# Designing a nanobody against an Arcicella nucleotidyltransferase domain

How can a binder grip helices on which acidic, basic and hydrophobic side chains lie close together? It must cover the greasy patches while finding partners for the polar groups it buries. That is the problem at this site on a nucleotidyltransferase domain-containing protein from Arcicella. All structures and binding changes here come from computer prediction rather than laboratory measurement.

Target sequence: MVDKAFIIKDFTETMKNHYGDRLSKIILYGSYARGDFNEESDIDFLVLLNDEEVRTSKEILNTYKLLYHLTLENNIEISLSAASQKKYELATKAFYRFIKNEGITVYE

Starting nanobody: EVQLVESGGGQVETGGSLRLSCQASGSTSSIFSMAWFRQRPGKEREFVATIYSSDDSTTYGSSVKGRFTISRDNAKSTVYLQMNSLKPEDTAVYYCYARTKYDDSWGQGTQVTVSS

Numbering runs sequentially along each chain, without an antibody numbering scheme. Every substitution is in the nanobody, and each mutant is built on and compared with the baseline, the best design so far.

## 1. Does predicted binding drop with R99N?

Yes, it drops sharply, leaving no reliable pose. In CDR3, R99 forms a salt bridge with target D10, hydrogen-bonds to T14 and the L66 backbone, and rests against L66 and H69. Neutral asparagine probably lacks the reach and charge to link these helices.

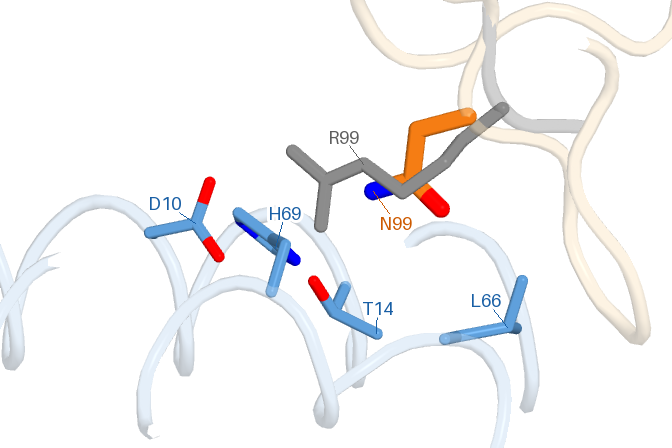
R99N overlaid on the baseline pose near target D10, T14, L66 and H69, with the old side chain gray, the new one orange and the target blue. Here and below, any dashes link polar atoms that lie close in one sampled model; the description keeps to bonds found in a majority of the models.

## 2. How should K101R rank against the baseline?

Level with it in predicted binding, so it is not kept. CDR3's K101 lies against target H18 and hydrogen-bonds to it through its own backbone. Arginine preserves this, also touching target N17 and bonding to the H18 backbone, without evident benefit.

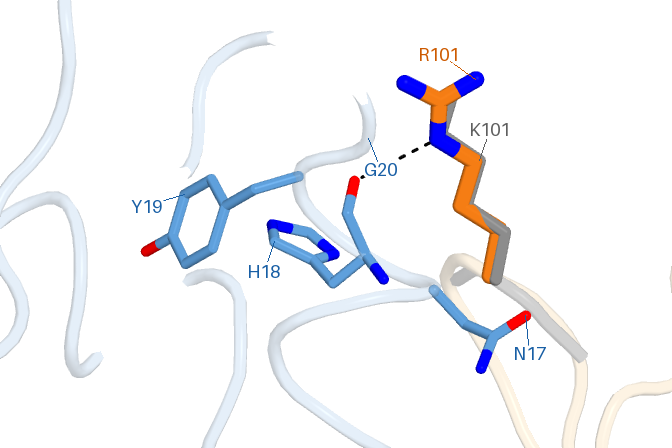
K101R beside target N17 and H18.

## 3. Is the nanobody a worse binder after K101Y?

Yes, it is predicted to bind far worse, and its placement becomes uncertain. A rigid ring may not fit where flexible lysine meets target H18.

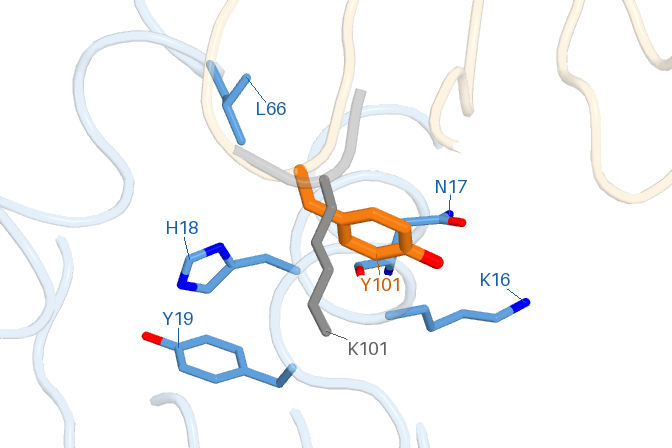
K101Y overlaid on the baseline pose near target N17 and H18.

## 4. What's the verdict on K101Q?

Neutral: predicted binding is essentially unchanged, and lysine stays. Glutamine retains the contacts with target H18 and adds a hydrogen bond to that residue's backbone. Positive charge therefore seems dispensable here.

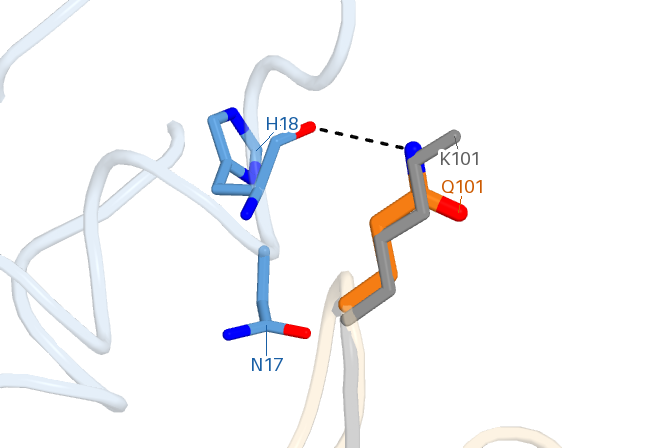
K101Q beside target N17 and H18.

## 5. Is Y52H likely to harm binding?

Yes, severe harm is predicted, with no dependable pose. CDR2's Y52 lies across target K9, D10 and E13 and hydrogen-bonds to D10. The smaller, more polar histidine may cover this stretch poorly.

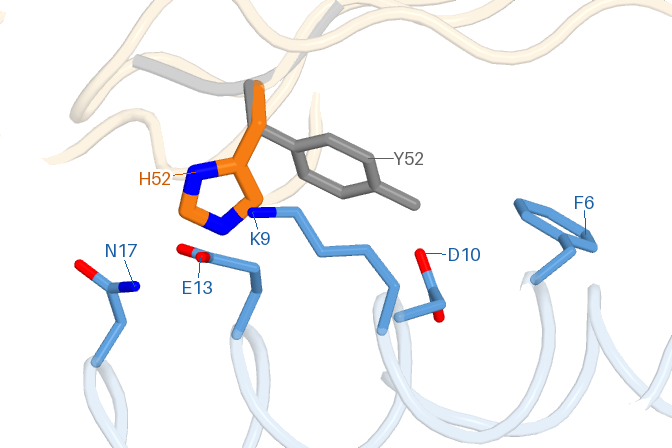
Y52H overlaid on the baseline pose near target K9, D10 and E13.

## 6. If only predicted gains count, does F32T with T59V qualify?

It doesn't; modelled binding plunges and the complex is unresolved. CDR1's F32 covers target E13, T14 and N17, while CDR2's T59 meets target F6. Losing the broad ring is a plausible cause, but this mutant cannot separate the substitutions.

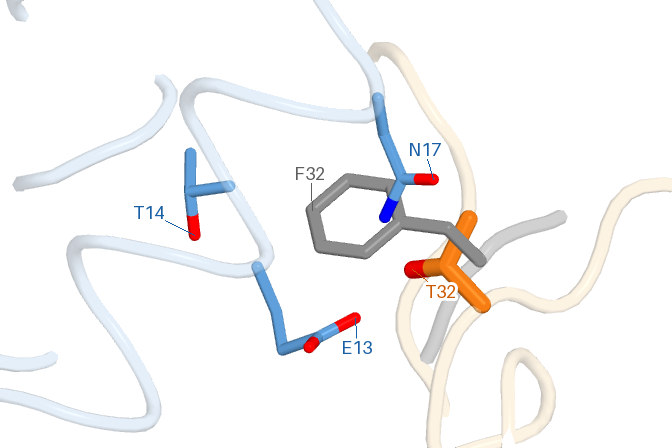
F32T beside target E13, T14 and N17.

## 7. Does binding fall with D55S?

Yes, predicted binding falls steeply, with no trustworthy pose. CDR2's D55 forms a salt bridge with target K9 but sits near the like-charged E13. Serine removes both attraction and repulsion, so the attraction appears to matter more.

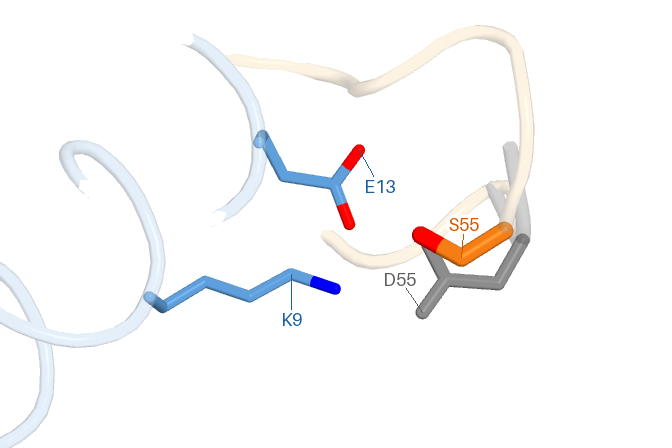
D55S overlaid on the baseline pose near target K9 and E13.

## 8. Where does R99Y rank?

Far below the baseline in predicted binding, with no clear docking position. Tyrosine offers bulk and a hydroxyl, but cannot replace the salt bridge to target D10. As with asparagine, arginine's flexible reach and charge seem to be missed.

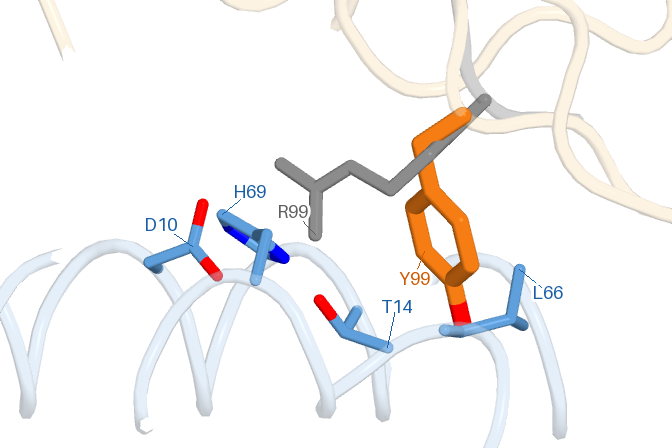
R99Y overlaid on the baseline pose near target D10, T14, L66 and H69.

## 9. Does Y97F with D104E make a worse binder?

Yes, a far worse one is predicted, without a credible pose. In CDR3, Y97 only grazes target K65 and H69, while D104 rests against K65. Both substitutions look conservative, and these contacts do not reveal which is responsible.

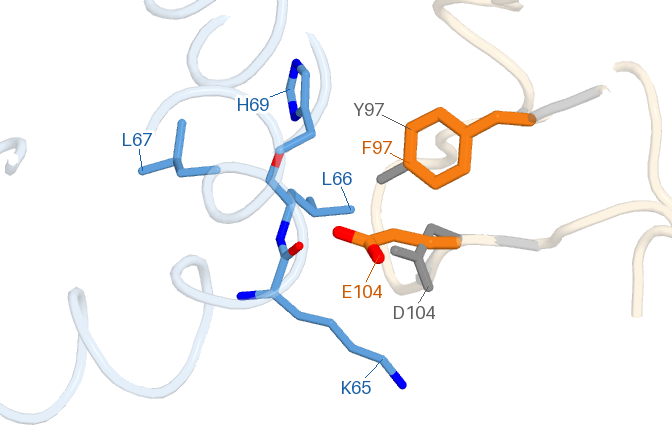
Y97F and D104E overlaid on the baseline pose near target K65 and H69.

## 10. What's the verdict on Y52F with Y97V?

Favourable: predicted binding improves, and this mutant becomes the baseline. F52 gives up the hydrogen bond to target D10, still covers K9, D10 and E13, and now reaches F6. V97 merely brushes target H69.

Elsewhere, nanobody F37 gains contact with target L72, and nanobody T50 meets F6 and hydrogen-bonds to E73. Nanobody D55 no longer crowds target E13, while R99 leaves target L66. Better hydrophobic packing may explain the gain, though neither substitution can claim it alone.

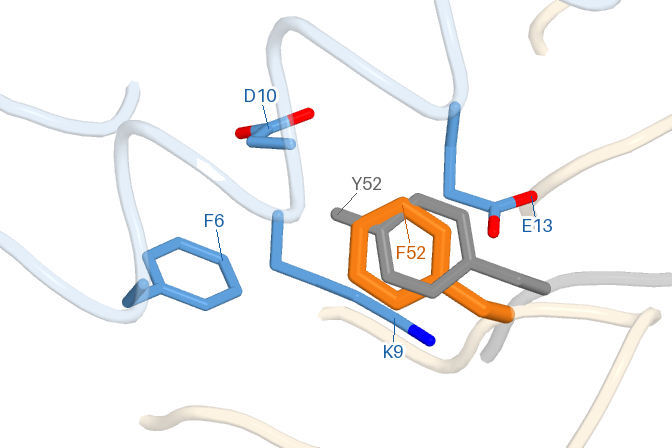
Y52F beside target F6, K9, D10 and E13.

## 11. Is R99N with K101R likely to be harmful?

Yes, a large loss is predicted, and no convincing pose emerges. R99 now bridges target D10 and E73 and hydrogen-bonds to T14 and H69, while K101 still meets H18. R99N is the likelier cause, since on the starting design it was damaging alone and K101R was neutral.

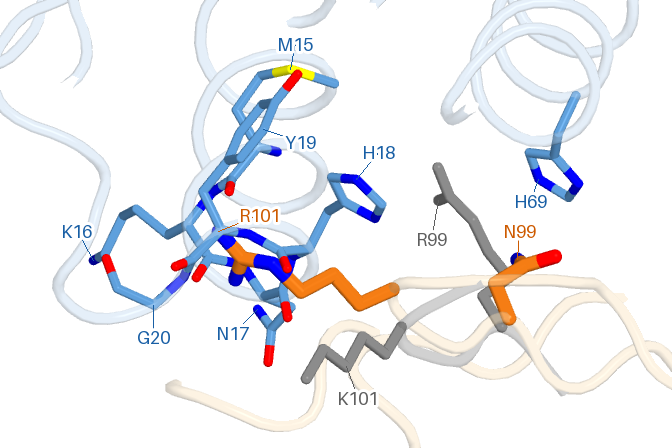
R99N and K101R overlaid on the baseline pose near target N17, H18 and H69.

## 12. Does F32T alone qualify as an improvement?

It doesn't; predicted binding goes far down and the pose is undetermined. Threonine is probably too small to replace the ring over target E13, T14 and N17. This could account for mutant 6, leaving the effect of T59V unknown.

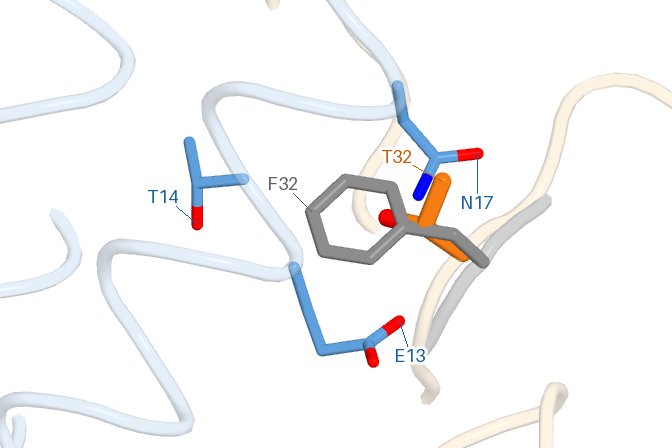
F32T overlaid on the baseline pose near target E13, T14 and N17.

## 13. Does binding drop with T50F and D104E together?

Yes, predicted binding collapses, with no reliable placement. CDR2's T50 touches target F6 and hydrogen-bonds to E73, while D104 now lies against target H69 and bonds to it. Either larger side chain could crowd the interface. D104E also appears in mutant 9, but never alone.

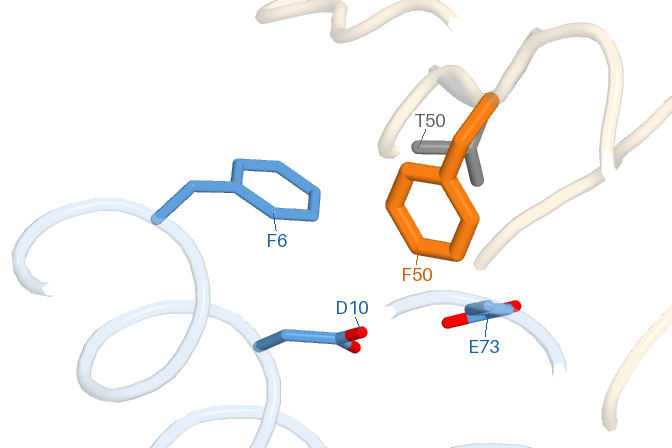
T50F beside target F6, D10 and E73.

## 14. How should F52Y with K101R rank?

Below the baseline in predicted binding. Tyrosine regains its hydrogen bond to target D10 but loses F6, while arginine keeps the H18 contacts and adds a bond to its backbone. Given K101R's earlier neutrality, this suggests, without proving, that phenylalanine suits position 52 better.

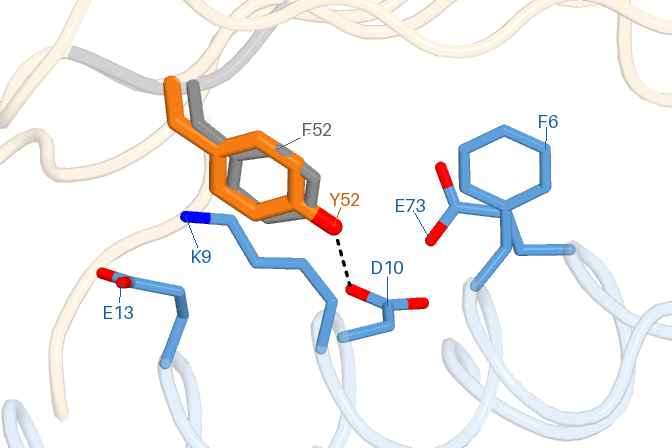
F52Y beside target F6, K9, D10, E13 and E73.

## 15. Is the nanobody a worse binder after F32Y?

Yes, it is predicted to bind much worse. Tyrosine hydrogen-bonds to target T14 and still touches T14 and N17, but loses E13. Taken with F32T, this suggests that the spot favours a ring with no hydroxyl to accommodate.

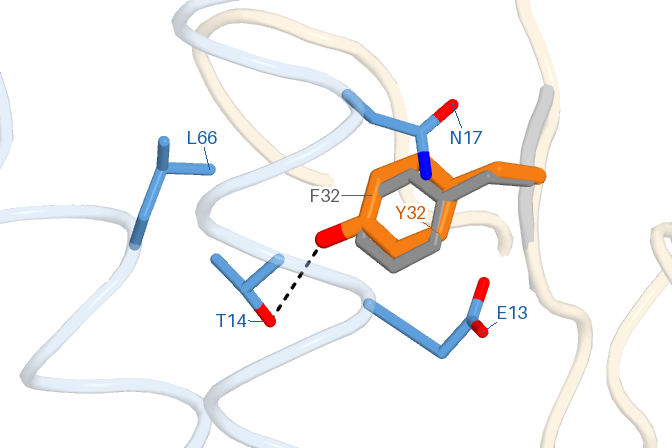
F32Y beside target E13, T14, N17 and L66.

## 16. What's the verdict on K101T?

Unfavourable, with weaker predicted binding. Threonine keeps the backbone hydrogen bond to target H18 and adds a bond to N17, but no longer nestles against H18. Lysine, arginine and glutamine all do, so a long, flexible side chain seems preferable to a short branch or a ring.

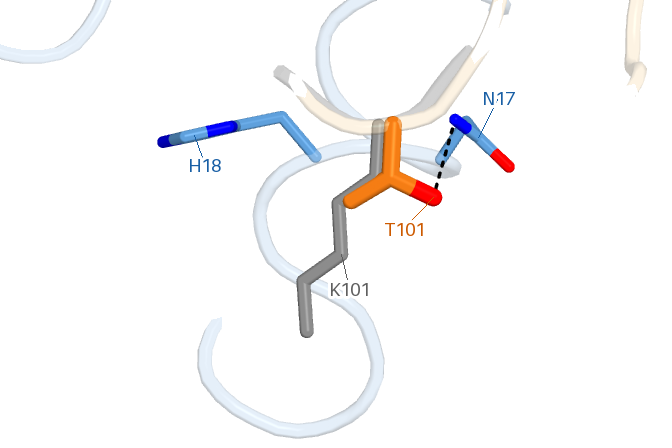
K101T beside target N17 and H18.

## 17. Is D103Y likely to hurt binding?

Yes, it is predicted to hurt. CDR3's D103 sits against target K65 in a salt bridge, whereas tyrosine only skims L66. That slight contact apparently cannot repay the lost charge pair.

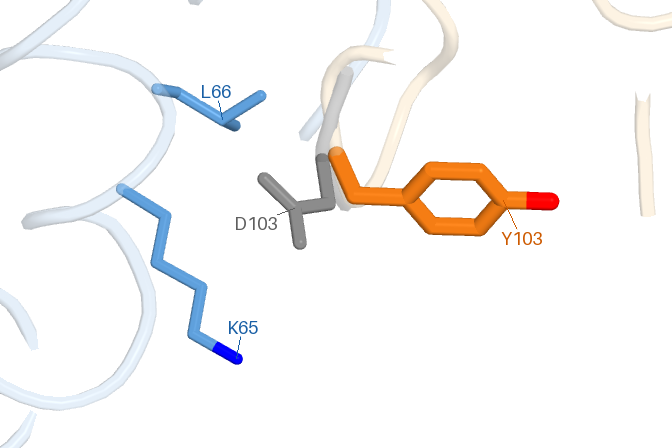
D103Y beside target K65 and L66.

## 18. On a budget for gains only, does T50E with S54T qualify?

It doesn't; predicted binding falls heavily, with no settled pose. T50 hydrogen-bonds to target E73, which glutamate could repel. Also in CDR2, S54 hydrogen-bonds to target E13, and an added methyl could disturb that geometry. Their effects cannot be separated.

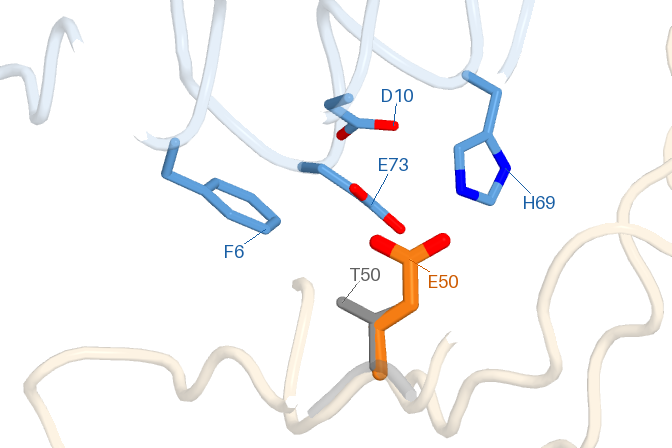
T50E overlaid on the baseline pose near target F6, D10, H69 and E73.

## 19. Does binding drop with T59G?

No, predicted binding climbs, and this mutant becomes the baseline. Threonine rests against target F6, which glycine hardly reaches, and nanobody T50 loses its hydrogen bond to target E73. These contacts do not explain the gain, though removing the side chain might ease crowding.

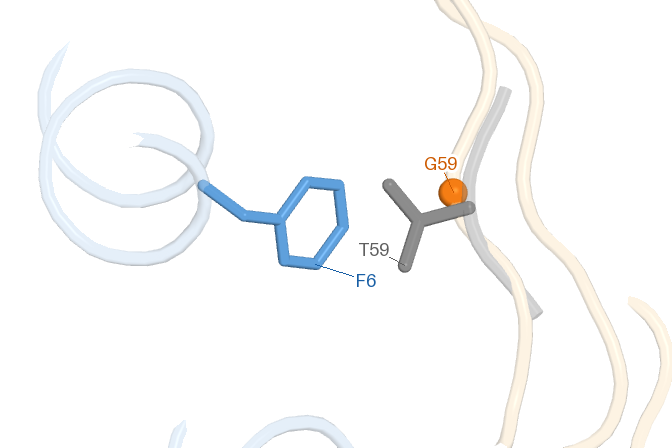
T59G beside target F6.

## What does this target want from a binder?

The best design carries Y52F, T59G and Y97V. It has a confidently modelled interface and is predicted to bind far better than the starting nanobody.

Final nanobody: EVQLVESGGGQVETGGSLRLSCQASGSTSSIFSMAWFRQRPGKEREFVATIFSSDDSTGYGSSVKGRFTISRDNAKSTVYLQMNSLKPEDTAVYYCVARTKYDDSWGQGTQVTVSS

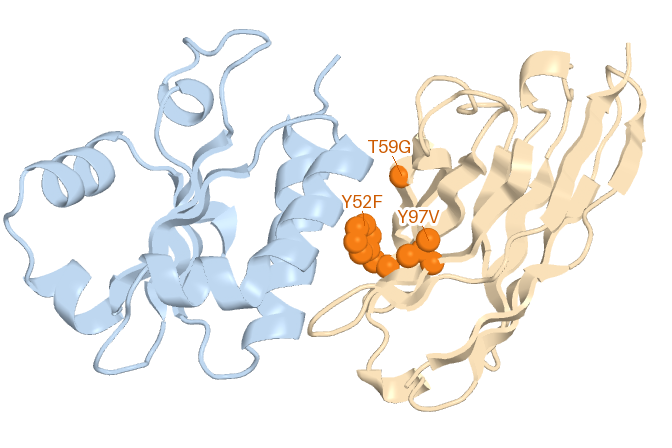
The final complex, with the target pale blue, the nanobody pale orange and the side chains that differ from the start as orange spheres.

The predictions favour arginine at nanobody position 99, bridging target D10 and E73, and aspartates at 55 and 103, pairing with target K9 and K65. They favour phenylalanine at 32, over target E13, T14 and N17, and probably at 52, reaching target F6. Position 101 accepts lysine, arginine or glutamine against target H18. Glycine is preferred to threonine at 59, while valine at 97 is supported only alongside F52.

Framework F37 and F47 and CDR3's Y102 also touch the target but are untested. Nanobody T50, S54 and D104 are changed only in pairs, all with large predicted losses, so keeping them is the cautious choice.

The predictions argue against removing the salt bridges, swapping the ring at 32 for threonine or tyrosine, placing histidine at 52, or putting a ring or short branch at 101. They also warn against trading close packing for an extra hydrogen bond.